Mutating a minibinder against a Pseudomonas response regulator domain

The target is a response regulatory domain-containing protein from Pseudomonas.

Target sequence: MSNKSTRILIADEQHFNRLRIERWLNQLGYYRVAPVPDLEELLALVEYGSEPFDLLIINAAMGHAKLNLLDFCLDNRQLDRVMIYDGQRAQLPAIPASGQHKVQVSHALLPDLASIQRLMPLVDPLRPSVGTVISVR

Starting binder sequence: MSFEELLEELEELFEELGPAEAFWRFARNYDYSTARRIFWRFIDEVEDEEPLRDYADWVLENFYGVRRRRRRRR

The two are predicted to dock like this:
Amino acid sequence: MSNKSTRILIADEQHFNRLRIERWLNQLGYYRVAPVPDLEELLALVEYGSEPFDLLIINAAMGHAKLNLLDFCLDNRQLDRVMIYDGQRAQLPAIPASGQHKVQVSHALLPDLASIQRLMPLVDPLRPSVGTVISVR
Amino acid sequence: MSFEELLEELEELFEELGPAEAFWRFARNYDYSTARRIFWRFIDEVEDEEPLRDYADWVLENFYGVRRRRRRRR
Repeated sequence: MSNKSTRILIADEQHFNRLRIERWLNQLGYYRVAPVPDLEELLALVEYGSEPFDLLIINAAMGHAKLNLLDFCLDNRQLDRVMIYDGQRAQLPAIPASGQHKVQVSHALLPDLASIQRLMPLVDPLRPSVGTVISVR
Repeated sequence: MSFEELLEELEELFEELGPAEAFWRFARNYDYSTARRIFWRFIDEVEDEEPLRDYADWVLENFYGVRRRRRRRR
């Protein structure tokens, strides 16, 4: 099943968005979830965390004039993989070919269970088979 | 604020928000020693405590450890 030590950040200013994503991750067996409501907390966890995060799921709306969101996601060595969801059409630049293995964009307003389920084998390569019964929770 | 009132606050957060949001929101409002004592008391009352104990340790380390490391590196 899932690797319980997989570390996941959820960045969205809206609580109910973070809660929904957390519930999908919990349903798939991922519990090491750090929900962050703003860029200040996100940056603190990434810069001063004891270990890199395996996945960041971030609302494109979190990008501000003070932070180039795409450059942050591409260049930050404390993040192994990033999903940006951009249902509000933040008009992100195209992702360079060199970064497409690390950063992907979903055009949904919020990721759903199926999209997270397709993402996790790329994040958690210690794979049980897709569809294996979750033994935790 | 009494220990019992704080415990009730965490219990309400947990029921409404689920584990991650409850523990992180509580940690944002209280210092390490308070949060640690309340988390462990809450977890001792839960029937299947091992997964929550591991998560609470992770929250305490990642929230307060981050702040400690930020101070030391500056």

All structures and outcomes here come from a structural model and, though plausible, remain untested by experiment.

1. Problem: Binder G18 grazes target E22, while binder E21 contacts target H15 and P35 and forms a salt bridge with target R18. What does G18→R + E21→F do? Solution: The variant underperforms the starting baseline in silico and cannot be placed reliably. Trading an acid for extra positive charge near target R18 may be responsible, but neither mutation is isolated.

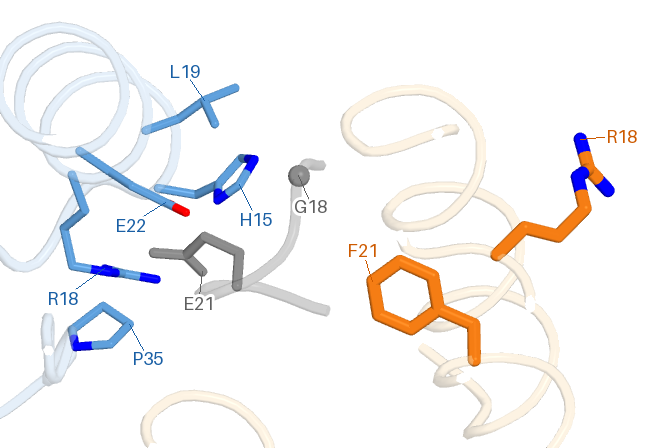
E21→F + G18→R overlaid on the earlier pose near target H15, R18 and E22, with old side chains gray, new ones orange and target residues blue. Here and below, any dashes link polar atoms that lie close in one sampled model; the text goes by what most predictions agree on, which may be fewer bonds.

2. Problem: Binder W58, in helix 4, lies against target R7, R32, V33, A34 and F53. How does W58→F fare? Solution: It scores above the baseline and replaces it. Phenylalanine keeps these contacts except F53, and binder D54 gains a salt bridge to target R32. The smaller ring may fit this strand surface more easily.

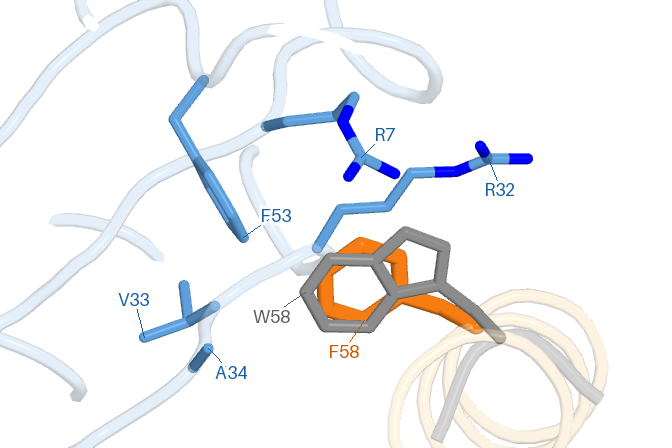
W58→F beside target R7, R32, V33, A34 and F53.

3. Problem: Binder loop residue L17 rests against target H15. What follows from L17→N? Solution: The mutation is expected to enhance affinity and is kept. Asparagine hydrogen-bonds to H15, suggesting that this histidine favors a polar partner over a greasy one.

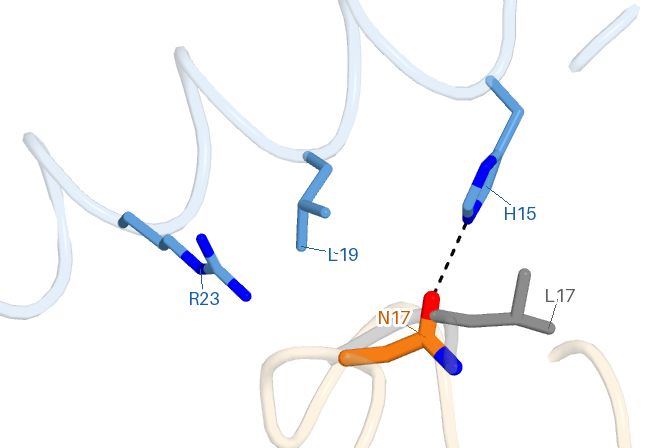
L17→N near target H15, L19 and R23.

4. Problem: Binder A20, in helix 2, nestles against target E22, V33 and P35, its backbone bonding to E22. Binder F58 covers target R7 and R32 to A34. What about A20→F + F58→H? Solution: This variant scores far below the baseline, with no dependable binding mode. Crowding at position 20, a more polar ring at 58, or both could explain it.

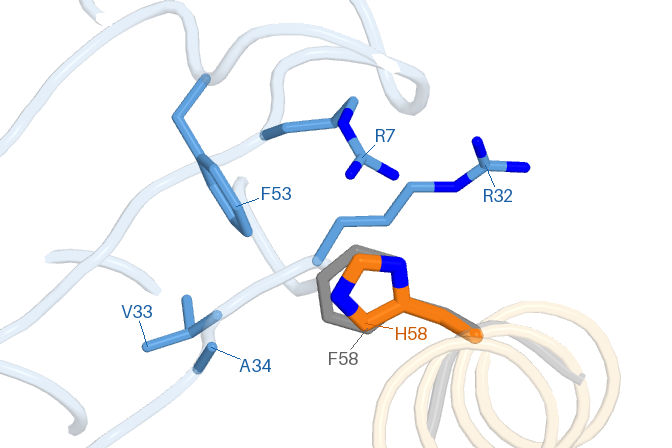
F58→H overlaid on the earlier pose, with target R7, R32, V33, A34 and F53.

5. Problem: In helix 4, binder D54 pairs with target R32, and binder V66 touches target A44, L45 and Y48. Does D54→S + V66→I matter? Solution: The pair is predicted to be tolerated, without gain, so the baseline stays. Isoleucine retains L45 and Y48. Serine gives up the salt bridge, but binder E61 forms one with R32, perhaps compensating.

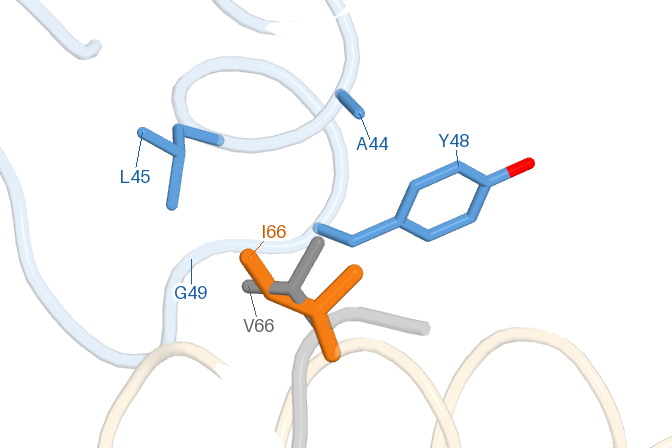
V66→I beside target A44, L45, Y48 and G49.

6. Problem: Binder E16 brushes target L19, binder A20 sits against target E22, V33 and P35, and binder Y55 meets target Y31. How does E16→A + A20→V + Y55→F compare? Solution: It is predicted to be severely damaging, and its placement is uncertain. Enlarging A20 is again a suspect, though the other mutations may contribute.

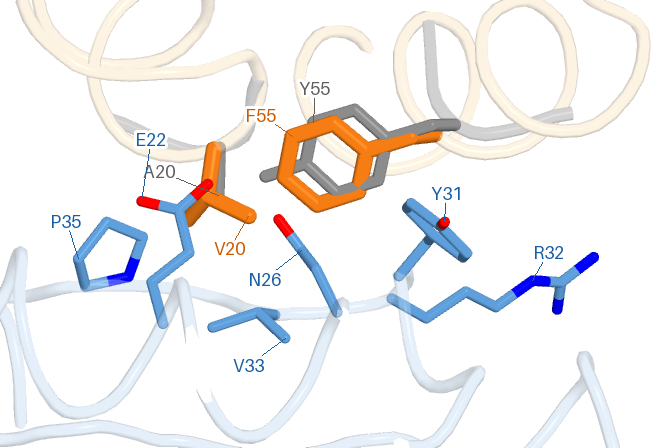
A20→V + Y55→F overlaid on the earlier pose, near target E22, Y31, V33 and P35.

7. Problem: Binder E21 pairs with target R18 but also lies near the acidic target E22. What does the charge reversal E21→R do? Solution: It is expected to reduce affinity. Arginine reaches target P35, P37 and E41, forming a salt bridge with E41, yet now sits near the positive R18. Binder N17 also loses its bond to target H15. These costs apparently outweigh the gains.

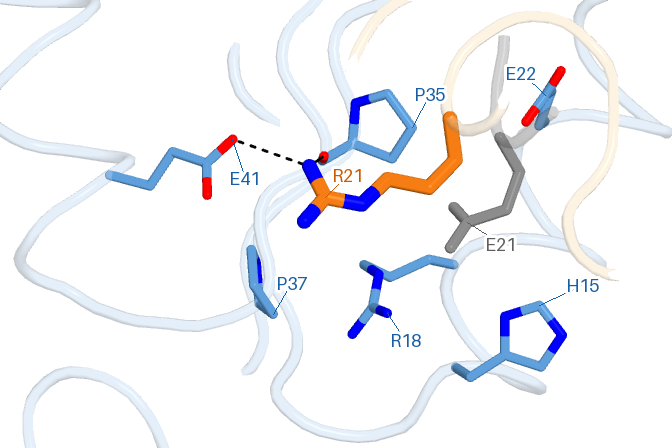
E21→R among target H15, R18, E22, P35, P37 and E41.

8. Problem: Binder P51, in helix 4, has no consistent contact with the target. What happens with P51→Q? Solution: The variant falls far below the baseline in silico and finds no reliable orientation. The contacts do not explain why.

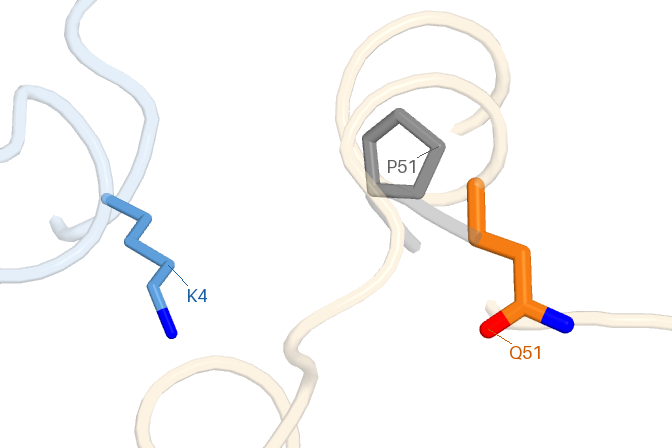
P51→Q with target K4.

9. Problem: Binder N17 bonds to target H15, binder R70 pairs with target E40 and touches Y48, and binder R73 skims that same tyrosine. What is the effect of N17→M + R70→Q + R73→Y? Solution: The combination underperforms in silico. Q70 and Y73 both contact target Y48, but the H15 bond and E40 salt bridge disappear. Either polar loss could account for the decline.

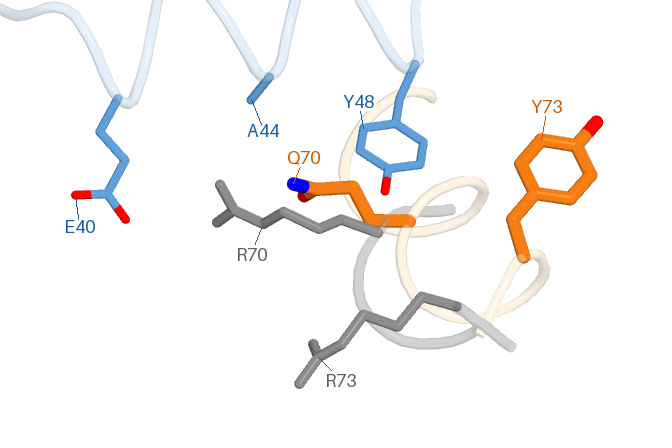
R70→Q + R73→Y beside target E40, A44 and Y48.

10. Problem: Binder Y55, in helix 4, leans on target Y31. How does Y55→N fare? Solution: It is predicted to be advantageous and becomes the baseline. Asparagine still contacts Y31, while binder N17 and E21 now reach target L19. Removing bulk may let the binder settle more closely.

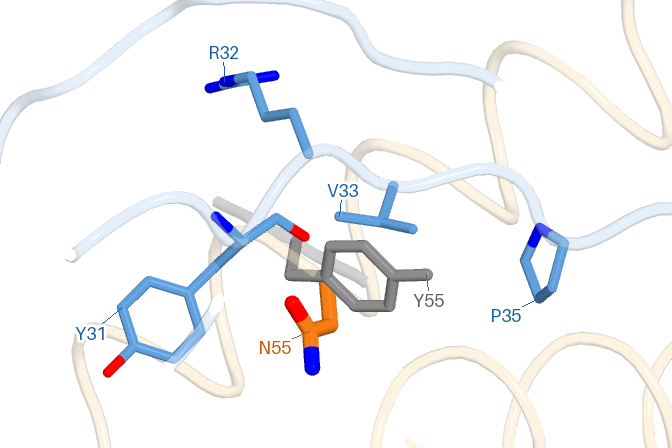
Y55→N near target Y31, R32, V33 and P35.

11. Problem: Binder R28, in helix 2, bonds to the backbone of target P35, touches P37 and pairs with E41. Binder P51 now contacts target Y31. What comes of R28→H + P51→E? Solution: The variant outperforms the baseline in silico, and both mutations carry forward. H28 hydrogen-bonds to target E41, and E51 keeps the Y31 contact. Binder W24 trades its bond to the target's V33 backbone for bonds to E41 and the P35 backbone. That rearrangement may help, but neither mutation can be credited alone.

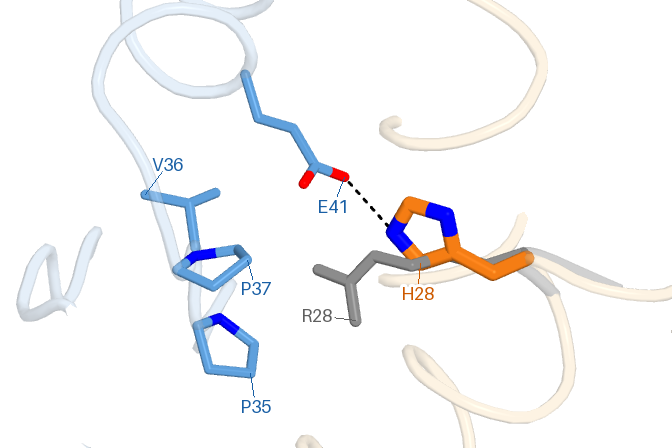
R28→H beside target P35, V36, P37 and E41.

12. Problem: Binder W24, in helix 2, covers target A34, P35, V36 and L45 and hydrogen-bonds to P35 and E41. Binder G65 has no regular partner. What does W24→M + G65→E do? Solution: It scores below the baseline. Methionine holds only target A34, and E65 grazes target Y48 and S50. Losing the broad, hydrogen-bonding indole ring is the likely cost.

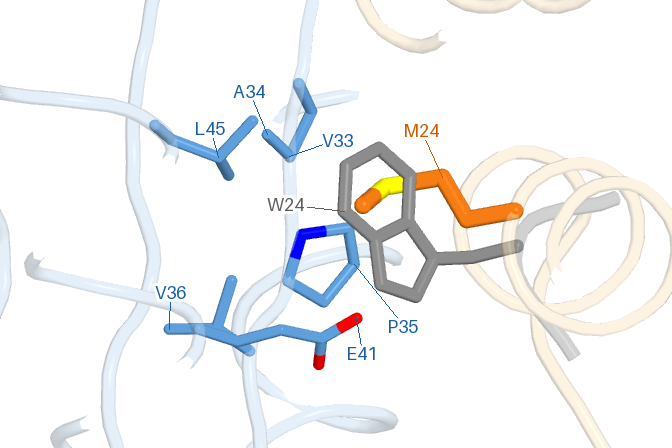
W24→M among target V33 to V36, E41 and L45.

13. Problem: With binder W24 still spanning target A34 to V36, E41 and L45, what does W24→M do alone? Solution: It is expected to reduce affinity sharply. Methionine merely brushes target P35 and L45, supporting the idea that tryptophan anchors the interface. G65→E may have cushioned this loss in the previous variant.

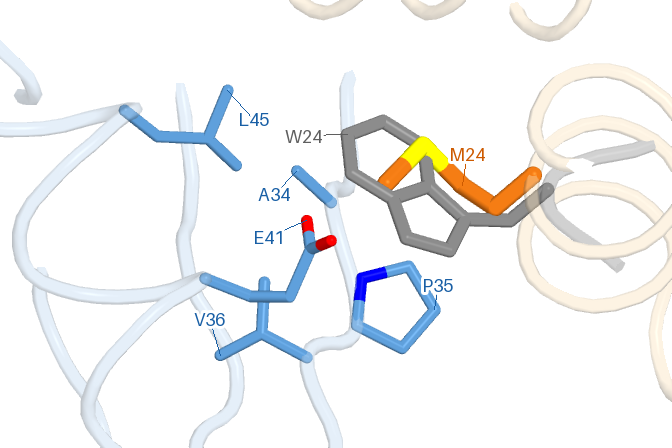
W24→M near target A34, P35, V36, E41 and L45.

14. Problem: Binder R69, in helix 4, touches target Y48 and S50 and bonds to the Y48 backbone. How does R69→F compare? Solution: It is predicted to be damaging. Phenylalanine contacts Y48 but cannot donate the hydrogen bond, and binder R70 loses its salt bridge to target E40. Ring contact alone seems a poor substitute.

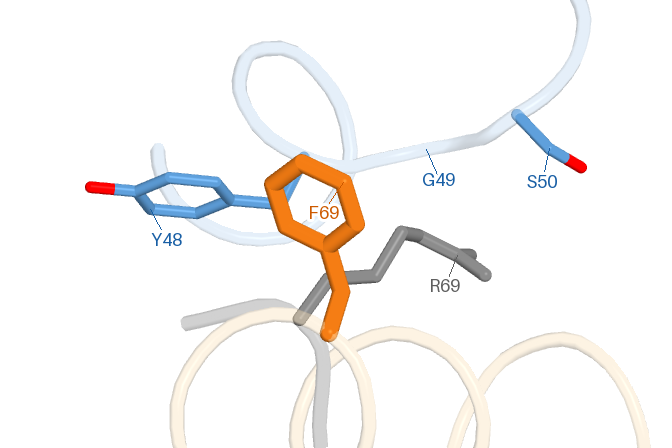
R69→F beside target Y48, G49 and S50.

15. Problem: Binder E21 pairs with target R18, while binder E61 pairs with target R7 and bonds to target S50. What follows from E21→R + E61→S? Solution: The variant scores far below the baseline and cannot be positioned with confidence. E21→R was already unfavorable in an earlier baseline, and removing another acid that faces an arginine may compound the harm.

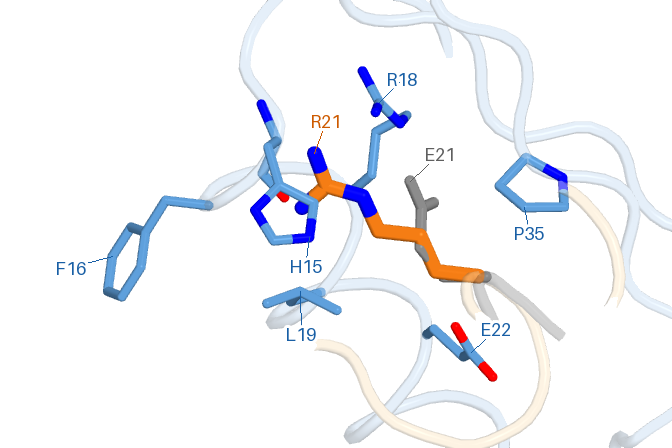
E21→R overlaid on the earlier pose, near target H15, R18, E22 and P35.

16. Problem: Binder V59, in helix 4, makes only glancing contact with target V33. What about V59→R? Solution: It underperforms badly in silico, leaving no trustworthy pose. A long, charged side chain may not fit beside this nonpolar residue, or may disturb the binder's own core.

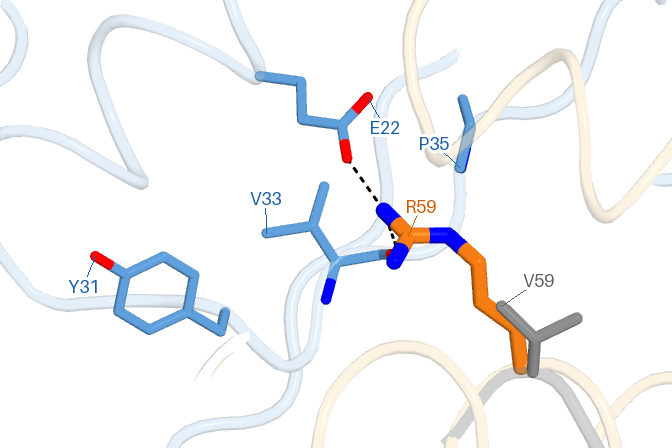
V59→R overlaid on the earlier pose, near target E22, Y31, V33 and P35.

17. Problem: Binder H28 bonds to target E41, binder D54 pairs with target R32, and binder N62 touches target F53. How does H28→R + D54→I + N62→T fare? Solution: It scores above the baseline, and all three mutations are kept. R28 regains its salt bridge to target E41 and bond to P35, I54 lies against target K4 and Y31, and T62 makes only light contacts. Binder E61 takes over target R32, and binder W24 bonds to target V33 again. Added packing with charge pairing preserved may explain the gain, though individual contributions are unresolved.

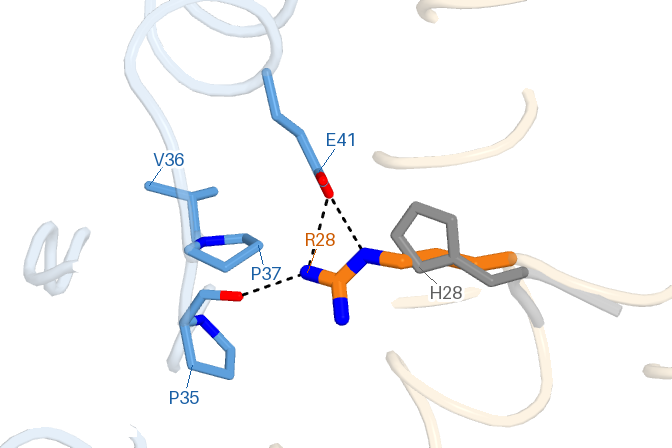
H28→R beside target P35, V36, P37 and E41.

18. Problem: Binder A20 still sits against target E22, V33 and P35. What does A20→S do? Solution: It is predicted to reduce affinity, so alanine stays. Serine adds hydrogen bonds to E22 and the V33 backbone but loses the P35 contact. Burying a hydroxyl in this snug spot may cost more than those bonds repay.

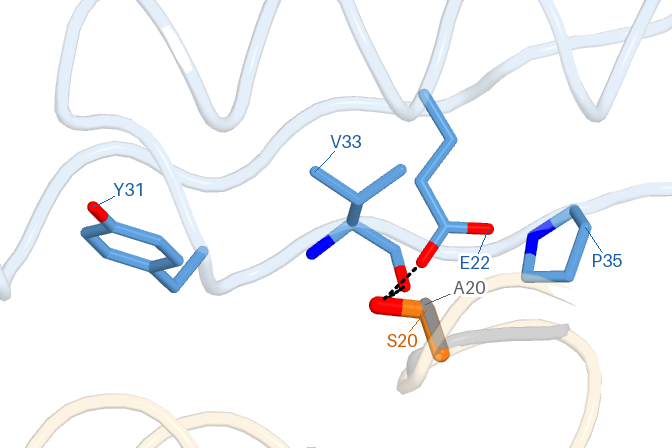
A20→S among target E22, Y31, V33 and P35.

The best design overall is variant 17, which far outperforms the start in silico and has a confidently predicted interface. It carries L17→N + P51→E + D54→I + Y55→N + W58→F + N62→T.

Final binder sequence: MSFEELLEELEELFEENGPAEAFWRFARNYDYSTARRIFWRFIDEVEDEEELRINADFVLETFYGVRRRRRRRR

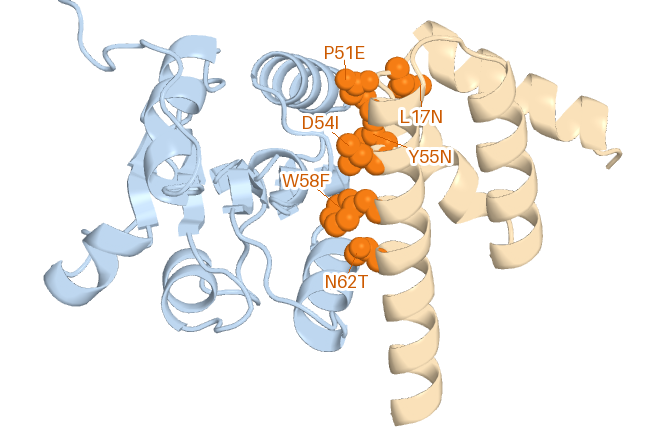
The final complex, with the target pale blue, the binder pale orange and side chains that differ from the start as orange spheres.

The predictions favor a binder that covers the target's stretch from Y31 to P37 with helices 2 and 4. Binder position 24 needs tryptophan's broad ring over target A34, P35 and L45, while position 20 does best with a small, nonpolar alanine. Smaller residues are preferred at binder positions 58 and 55: phenylalanine over tryptophan, and asparagine over tyrosine.

Around this core, the model favors matched polar partners: binder N17 for target H15, binder E21 for target R18, and binder R69 for the target Y48 backbone. The best design also sets binder R28 against target E41, binder E61 against target R32 and binder V66 against target L45 and Y48, although these were never changed singly.

The predictions argue against arginine at binder positions 21 or 59, methionine at 24, glutamine at 51, phenylalanine at 69 and serine at 20. A new hydrogen bond or salt bridge is not enough if it sacrifices close packing or brings like charges together.